# Editing a minibinder against ribonuclease P protein component 2

The target is ribonuclease P protein component 2 from a Candidatus Bathyarchaeota archaeon.

Target sequence: MSFSIFSDGVFNEKEVQDAVMESILQLYGLKGLSLIAPTLIEFDEKDQRGIIRCNHSYLRLMRASLAYVTSIRGSGASIIVKKVSGTIKSLKS

Starting binder: SEEEELEGIDPAKFARANAKSARILVKNGITKEELEEYRDQQLEVAAEFSEEMKEKVDEAFEEVLAKMD

A model of the two together, with the target as the first chain:
């Protein structure tokens, strides 16, 4: 999945990864985190855009967890999913 | 299945999160047309879980969209 962050704040890769992980934990717990297996592939701090991968069997849970994010490091933030694809090449085209 | 054990999302809580996200998007310059597109995406996500969740999310977006007019 490719995504963009909308916020007054600017976040680094670790802050984004922590926020996504926290959302999954709030919704699904440690079991869900293990099953979804989110991997932040890349994050552009200048443009606040990135690519995140997960276990495809749990994609709908992953999409809900991204929608559930409303703050990153105490700042109001929203994550918009731009593309959903099984390949990184498709996400970048 | 393990997936079924994980699907305990509270529809009202999820809808409130979607409403907060929509307000953040508006504050940060999303157009009405773009927000409507985001709403349709979020309704697709919600429908995968339940009709109740979809209805609550739709209501949440309707309130935010009405304030943009």
């Amino acid at each position: 999945m490719s995504f963009s962050i909308f916020s007054d704040g600017v976040f680094n890769e670790k802050e984004v990864q922590d926020a996504v992980m926290e959302s999954i934990l709030q919704l699904y717990g440690l079991k869900g985190l293990s099953l979804i297996a989110p991997t932040l592939i890349e994050f552009d701090e200048k443009d606040q855009r990135g690519i995140i991968r997960c276990n495809h069997s749990y994609l709908r849970l992953m999409r809900a967890s991204l929608a559930y994010v409303t703050s990153i490091r105490g700042s109001g933030a929203s994550i918009i999913v731009k593309k959903v694809s099984g390949t990184i090449k498709s996400l970048k085209s | 299945s393990e997936e079924e054990e994980l699907e305990g999302i509270d529809p009202a809580k999820f809808a409130r999160a979607n409403a907060k996200s929509a307000r953040i998007l508006v504050k940060n310059g999303i157009t009405k047309e773009e927000l409507e597109e985001y709403r349709d995406q979020q309704l697709e996500v919600a429908a995968e879980f339940s009709e109740e969740m979809k209805e609550k999310v739709d209501e949440a977006f309707e309130e935010v969209l009405a304030k943009m007019d």

Every structure and binding effect here is a computed prediction, and none is measured.

## Round 1: E2N

Q: The starting binder is the first baseline, the design to beat. Its loop residue E2 only grazes target L35. Does E2N do anything to predicted binding?

A: Not really, it's neutral, and the baseline stays. N2 brushes target K31 instead. Neither side chain engages much, which probably explains the indifference.

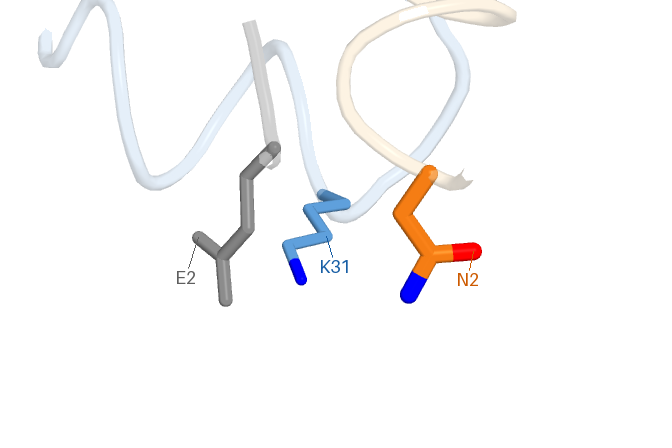
E2N near target K31, with the old binder laid onto the new pose; in close-ups the old side chain is gray, the new one orange and target residues blue. The close-ups each come from a single predicted structure, whose polar contacts are dashed; the text goes by what most predictions agree on, which may be fewer bonds.

## Round 2: I24R

Q: In the binder's first helix, I24 rests against target T70, G76, A77 and S78. What is the predicted binding consequence of I24R?

A: Enhanced binding, and I24R enters the baseline. R24 lies against target F6, G76 and A77 and hydrogen-bonds to S78 and the A77 backbone. Binder S21 also switches its hydrogen bond from the target's V69 backbone to S78. Arginine probably suits this patch because its long stem packs while its tip reaches oxygens that isoleucine cannot bond with.

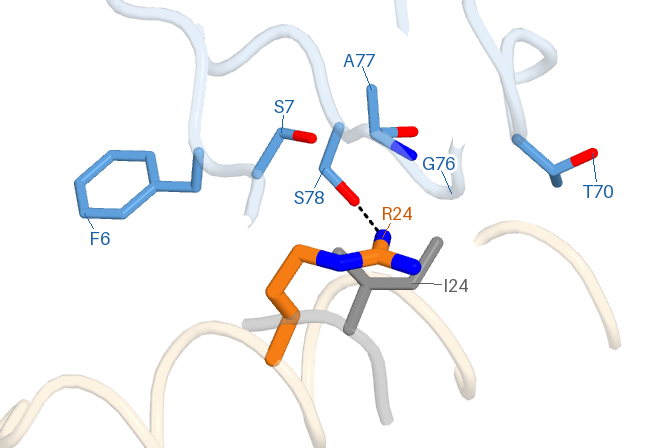
I24R with target F6, T70, G76, A77 and S78.

## Round 3: R24M, N28Y, Y38N, E48Q

Q: Binder R24 bonds to target A77 and S78, while N28, Y38 and E48 lean on target F6, I80 and R60, respectively. Would R24M, N28Y, Y38N and E48Q together be a step backward?

A: Yes, predicted binding worsens, so the baseline stays. M24 packs but makes no hydrogen bonds. Y28 spreads over target F6, S7 and D8, N38 still meets I80, and Q48 adds a backbone hydrogen bond to R60. Losing arginine's bonds may be the cost, though the edits cannot be separated.

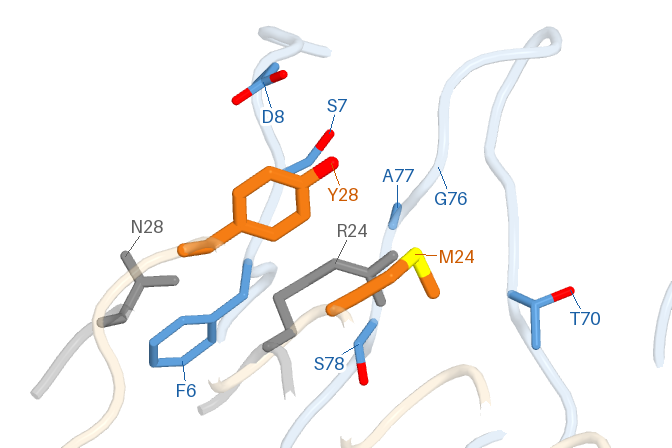
R24M and N28Y with target F6, S7, D8, G76, A77 and S78.

## Round 4: V45Y

Q: V45, in the binder's second helix, sits against target R63 and A64. With V45Y, would the complex be more or less stable?

A: Much less stable, by prediction, and the edit is dropped. No reliable binding arrangement emerges. A tyrosine ring is probably too large to fit where valine meets the target helix.

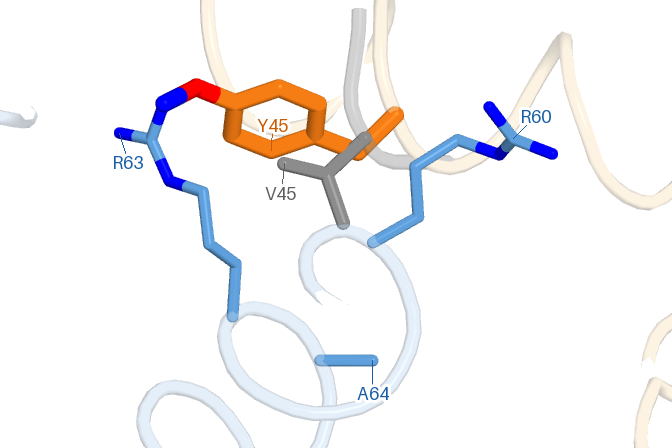
V45Y with target R60, R63 and A64.

## Round 5: S21N

Q: S21, in the binder's first helix, hydrogen-bonds to target S78. Does S21N affect binding at all?

A: Yes, it strengthens predicted binding and joins the baseline. N21 keeps the bond to target S78, adds bonds to the A67 and V69 backbone, and nestles against T70 and S78. Binder R24 and Q41 also gain bonds to the target backbone, at T70 and V81. Asparagine's longer reach and amide group likely let it bridge partners that serine reaches only separately.

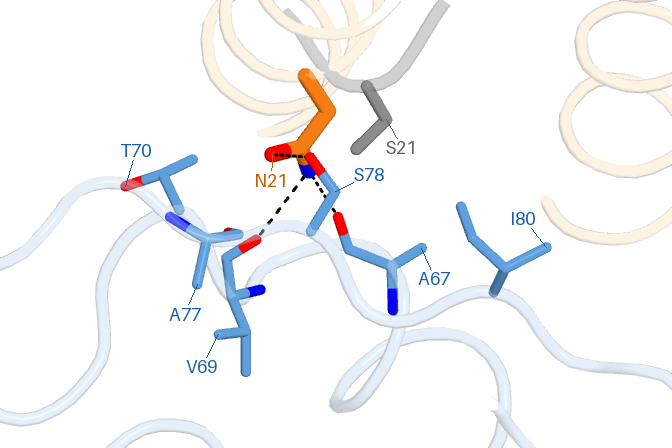
S21N with target A67, V69, T70 and S78.

## Round 6: N21S, L25I, Y38G, V45I

Q: Binder N21 bridges target A67, V69 and S78. L25 touches target F6 and I80, Y38 touches I80, and V45 meets R63 and A64. How do N21S, L25I, Y38G and V45I together affect binding?

A: Predicted binding is greatly reduced, with no trustworthy placement of the binder, and the baseline stands. N21S undoes the previous gain, and glycine at 38 removes a packing ring and may loosen the helix. Either could contribute, but no single edit can be blamed.

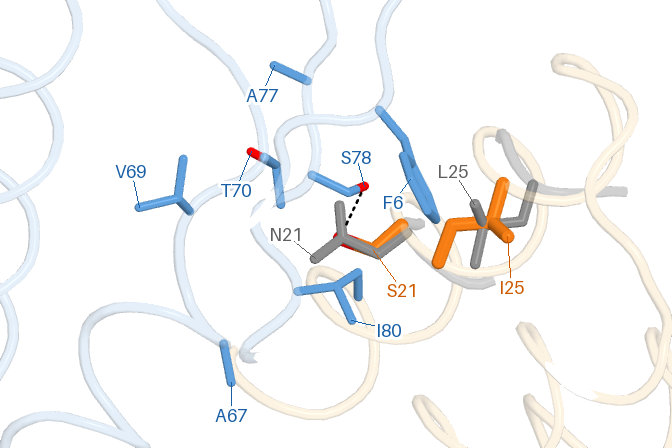
N21S and L25I with target F6, A67, V69, S78 and I80.

## Round 7: V45G

Q: Binder V45 still lies against target R63 and A64. Would V45G be a step backward?

A: Yes, predicted binding worsens sharply, and valine stays. G45 makes no lasting contact, and the salt bridges from binder E7 to target R60 and binder E44 to target R63 disappear. Glycine likely leaves a gap and weakens the helix. Taken with V45Y, this suggests the site needs a medium-sized side chain.

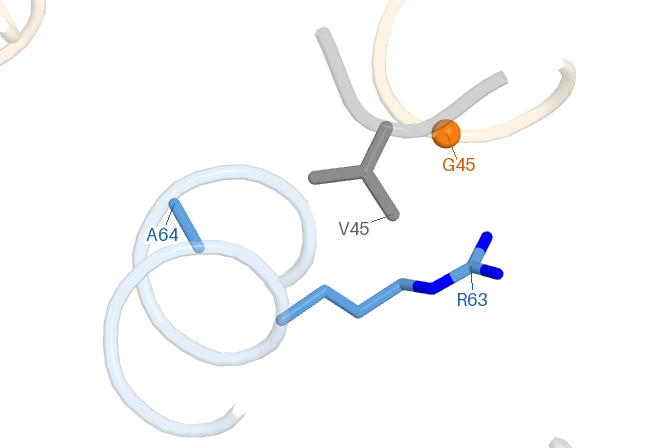
V45G with target R63 and A64.

## Round 8: I9L, K13M, N21F, Q41M

Q: Binder I9 contacts target L27 and Y28, and K13 skims Y68. Binder N21 bonds to target A67, V69 and S78, and Q41 to the V81 backbone. Would I9L, K13M, N21F and Q41M make the complex more or less stable?

A: Far less stable in the prediction, so none is kept. The binder finds no convincing position. Phenylalanine and methionine cannot reproduce the amide hydrogen bonds at 21 and 41, a plausible cause that this combination does not isolate.

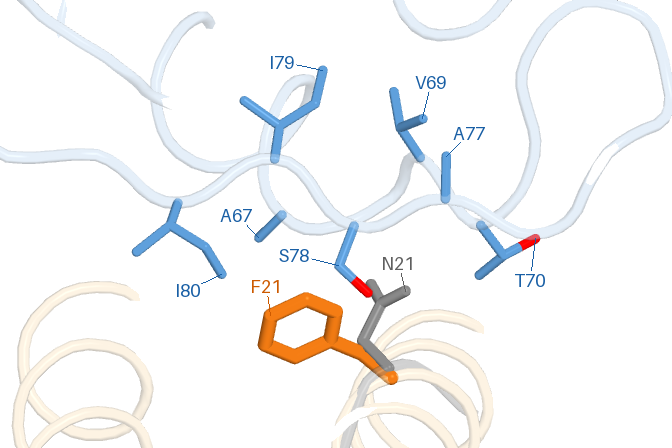
N21F with target A67, V69, T70 and S78, the variant laid onto the earlier design's pose.

## Round 9: A17F

Q: A17, in the binder's first helix, sits against target Y68. Does A17F change predicted binding?

A: Yes, it weakens it greatly, and alanine stays. F17 touches target A67, Y68 and T70, and some contacts form elsewhere. However, binder I9 loses target Y28, F14 loses A64, and E7 loses its salt bridge to R60. The ring may wedge this end of the interface open.

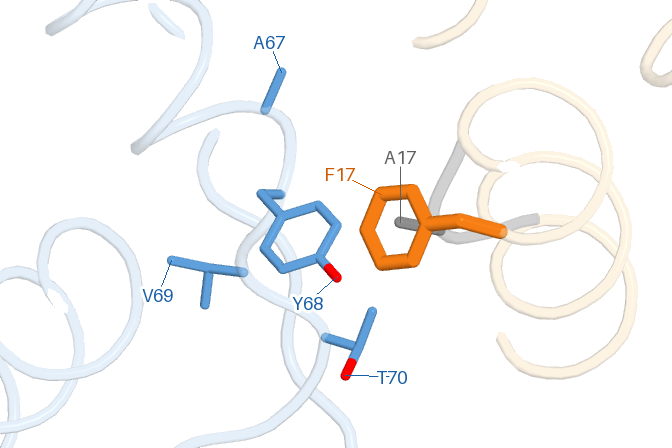
A17F with target A67, Y68, V69 and T70.

## Round 10: K13N, N18Q, E36R, V45I

Q: Binder K13 grazes target Y68, N18 and E36 have no regular partner, and V45 meets target R63 and A64. What is the expected consequence of K13N, N18Q, E36R and V45I?

A: Enhanced predicted binding, and all four enter the baseline. Q18 reaches the target's A67 backbone with a hydrogen bond, and I45 keeps valine's partners with slightly more bulk. N13 still only grazes target Y68, and R36 stays out of contact. Q18 and I45 are plausible contributors, but the credit belongs to the set.

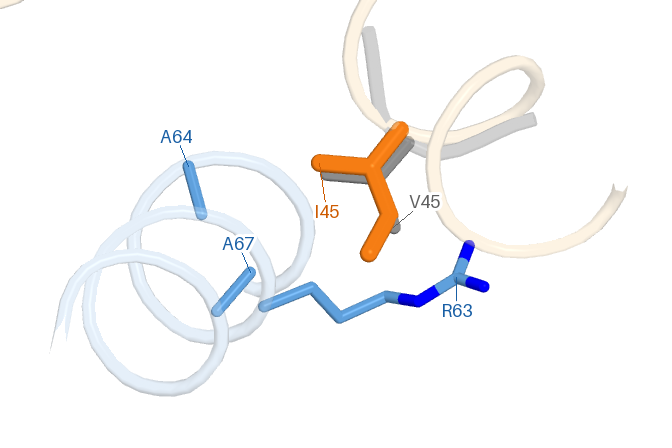
V45I with target R63, A64 and A67.

## Round 11: E37A

Q: E37, in the binder's second helix, has no consistent contact with the target. Would E37A be a step backward?

A: No, the prediction is more like standing still, and the baseline is unchanged. A37 makes no contact either, probably why the swap matters little. Elsewhere, binder L6 picks up target L35, and the salt bridge from binder E7 to target R60 lapses with no evident net cost.

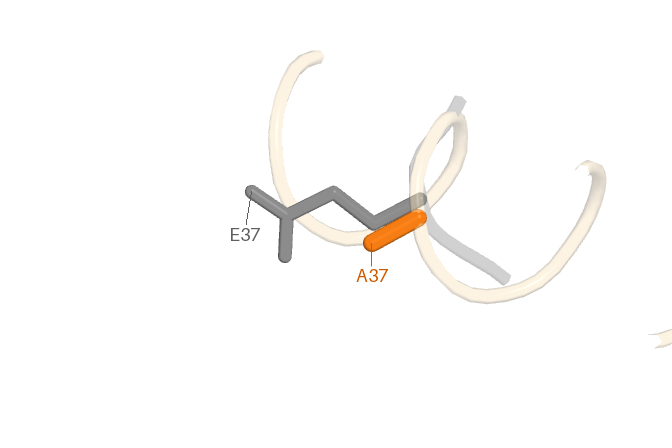
E37A, with no target residue close enough to be drawn.

## Round 12: L6N, I9Y, L25F, I45V

Q: In the binder's loop, L6 contacts target Y28, K31 and L61, and I9 contacts L27 and Y28. Binder L25 meets target F6, and I45 meets R63 and A64. With L6N, I9Y, L25F and I45V, would the complex be more or less stable?

A: The modelled complex is much less stable, and the set is dropped. The binder shifts: N6 bonds to the target's Y28 backbone, Y9 just brushes L27, V45 keeps only A64, and F25 extends to S78, I88 and L91. Binder Y38 leaves target I80, and the salt bridges to R60 and R63 break. The new contacts apparently cannot replace the old fit, though which edit drives the shift is unclear.

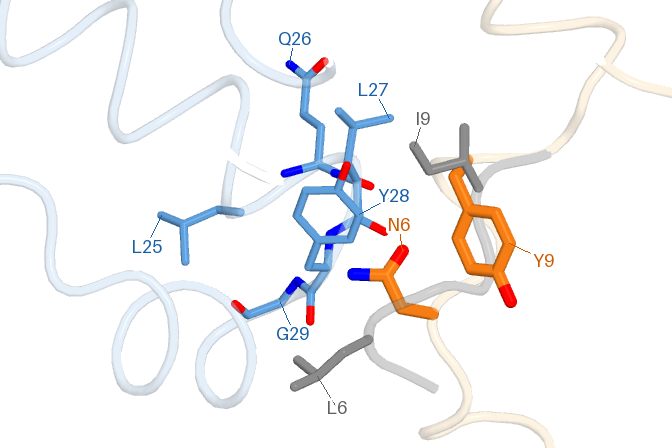
L6N and I9Y with target L27 and Y28, the old binder laid onto the new pose.

## Round 13: A17I

Q: Binder A17 rests on target Y68. Does A17I do anything to binding?

A: Yes, it weakens predicted binding, and alanine stays. I17 touches target Y68 and T70, and binder N13 gains a hydrogen bond to Y68. Yet binder R24 and N28 lose target F6, and F49 loses R60. As with A17F, extra bulk here seems to disturb packing elsewhere.

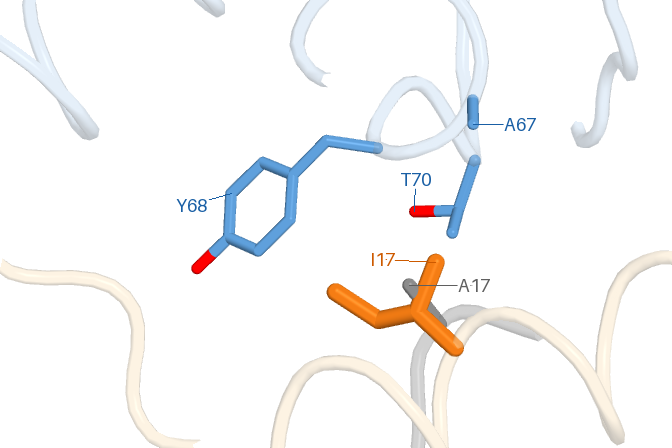
A17I with target A67, Y68 and T70.

## Round 14: A17I, R24K, Q41M, Q42W

Q: Binder A17 touches target Y68, and R24 bonds to T70, A77 and S78. Binder Q41 and Q42 lightly touch target V81 and A67, respectively. What do A17I, R24K, Q41M and Q42W mean for binding?

A: Severely reduced binding is predicted, with no dependable arrangement of the complex, so the baseline holds. A17I is already unfavorable alone. Lysine keeps the charge but lacks arginine's broad hydrogen-bonding tip, and tryptophan may crowd the interface, although neither effect is isolated.

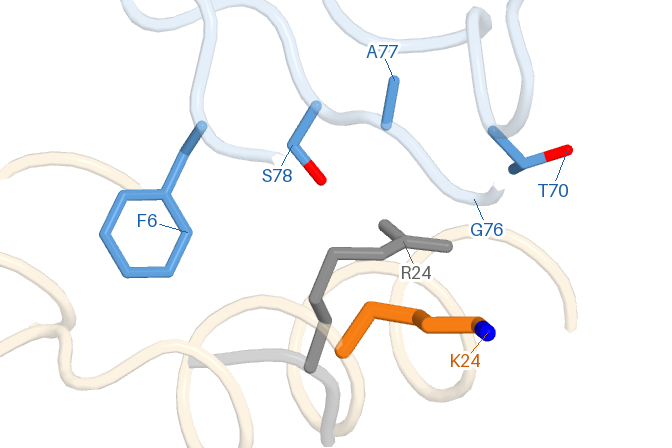
R24K with target F6, T70, G76, A77 and S78.

## Round 15: L6R

Q: The binder's loop residue L6 lies against target Y28, K31 and L61. Would L6R set the binder back?

A: No, predicted binding stays about level, and leucine is retained. R6 holds no stable contact, and binder E7 loses its salt bridge to target R60. The lost contacts do not explain a neutral result; perhaps this stretch of loop contributes little.

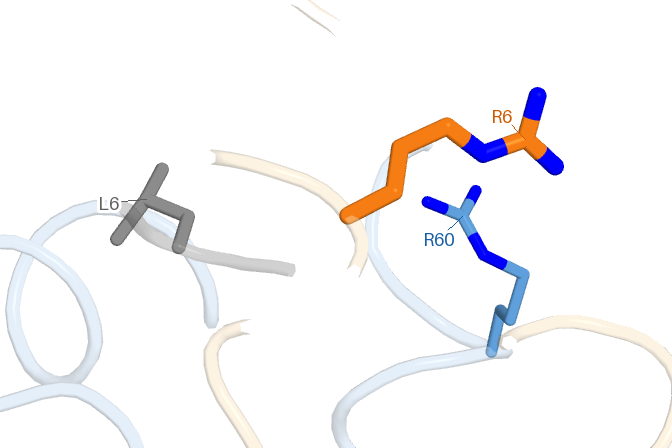
L6R near target R60, with the old binder laid onto the new pose.

## Round 16: R24F

Q: Binder R24 packs against target F6, G76 and A77 while bonding to S78 and the T70 and A77 backbone. Would R24F leave the complex more or less stable?

A: Much less stable, as computed, so arginine stays. F24 covers target F6, S7, G76 and A77 but forms no hydrogen bonds, and binder N21 trades packing on S78 for T70. Together with the isoleucine and methionine variants, this suggests that hydrophobic contact alone serves this patch less well.

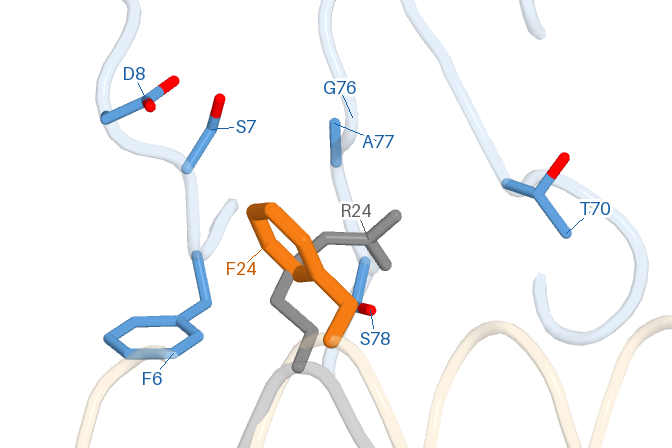
R24F with target F6, S7, T70, G76, A77 and S78.

## Round 17: E7A

Q: The binder's loop residue E7 leans on target R60 and forms a salt bridge with it. Does E7A matter for binding?

A: Not really, it is predicted to be neutral, and the baseline stays. A7 makes only glancing contact with target R60. The bridge also vanishes harmlessly in rounds 11 and 15, so it is probably worth little, as is common for ion pairs exposed to water.

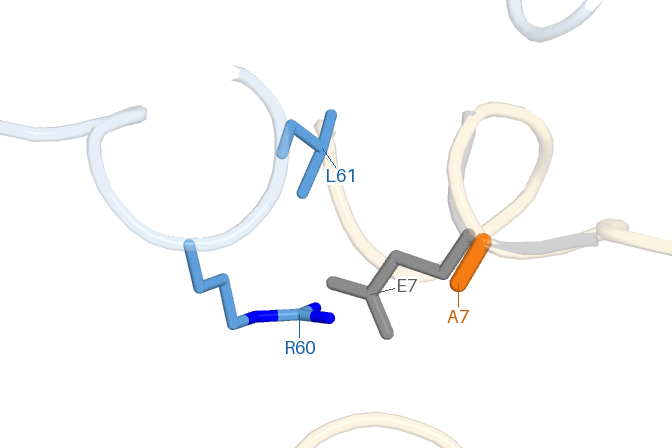
E7A with target R60 and L61.

## Round 18: F14I

Q: F14, in the binder's first helix, covers target A64 and A67. What is the binding consequence of F14I?

A: Greatly reduced predicted binding, and phenylalanine stays. I14 contacts target Y68 instead, and binder Q18 loses its bond to the A67 backbone. A new hydrogen bond from binder E2 to target Y58 does not compensate. The small alanines probably leave a shallow surface that a broad ring covers better than a shorter, branched side chain.

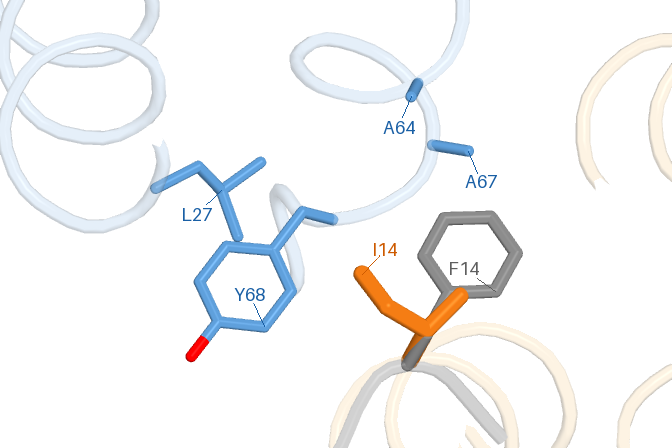
F14I with target L27, A64, A67 and Y68.

## The final design

The best design is the baseline from round 10, carrying K13N, N18Q, S21N, I24R, E36R and V45I. It is predicted to bind far better than the starting binder, with a confidently modelled interface.

Final binder: SEEEELEGIDPANFARAQAKNARRLVKNGITKEELREYRDQQLEIAAEFSEEMKEKVDEAFEEVLAKMD

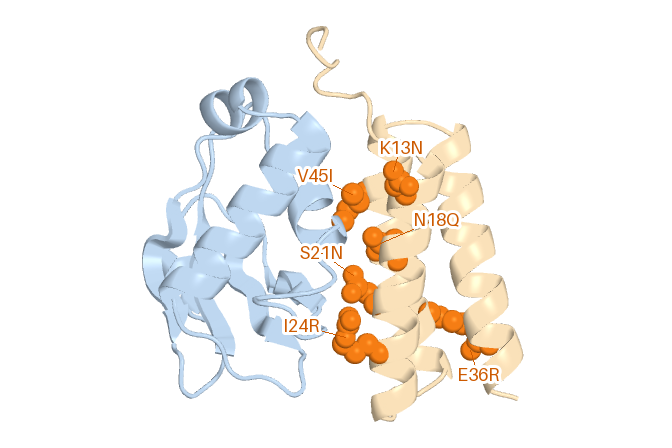
The whole final complex, with the target pale blue, the binder pale orange and side chains that differ from the start as orange spheres.

## What this target wants from a binder

The predictions favor hydrogen-bonding side chains facing the target's backbone at A67, V69, T70 and A77 and its S78 side chain. Asparagine at binder position 21 and arginine at 24 each improve predicted binding on their own. Glutamine at 18 extends this network, though it is tested only in combination.

Against the target helix bearing R63, A64, A67 and Y68, the predictions favor closely matched sizes: an aromatic ring at binder position 14, a small alanine at 17, and a medium, branched isoleucine or valine at 45. Binder I9, L25, Y38 and F49 supply further packing, but their individual worth is untested. Binder positions 2, 6, 7 and 37 each tolerate the single edit tried there.

The predictions argue against bulk at 17, glycine or tyrosine at 45, isoleucine at 14, and purely hydrophobic side chains at 24. They also caution against judging an edit by its own contacts, since a side chain that touches more of the target can cost the binder its fit elsewhere.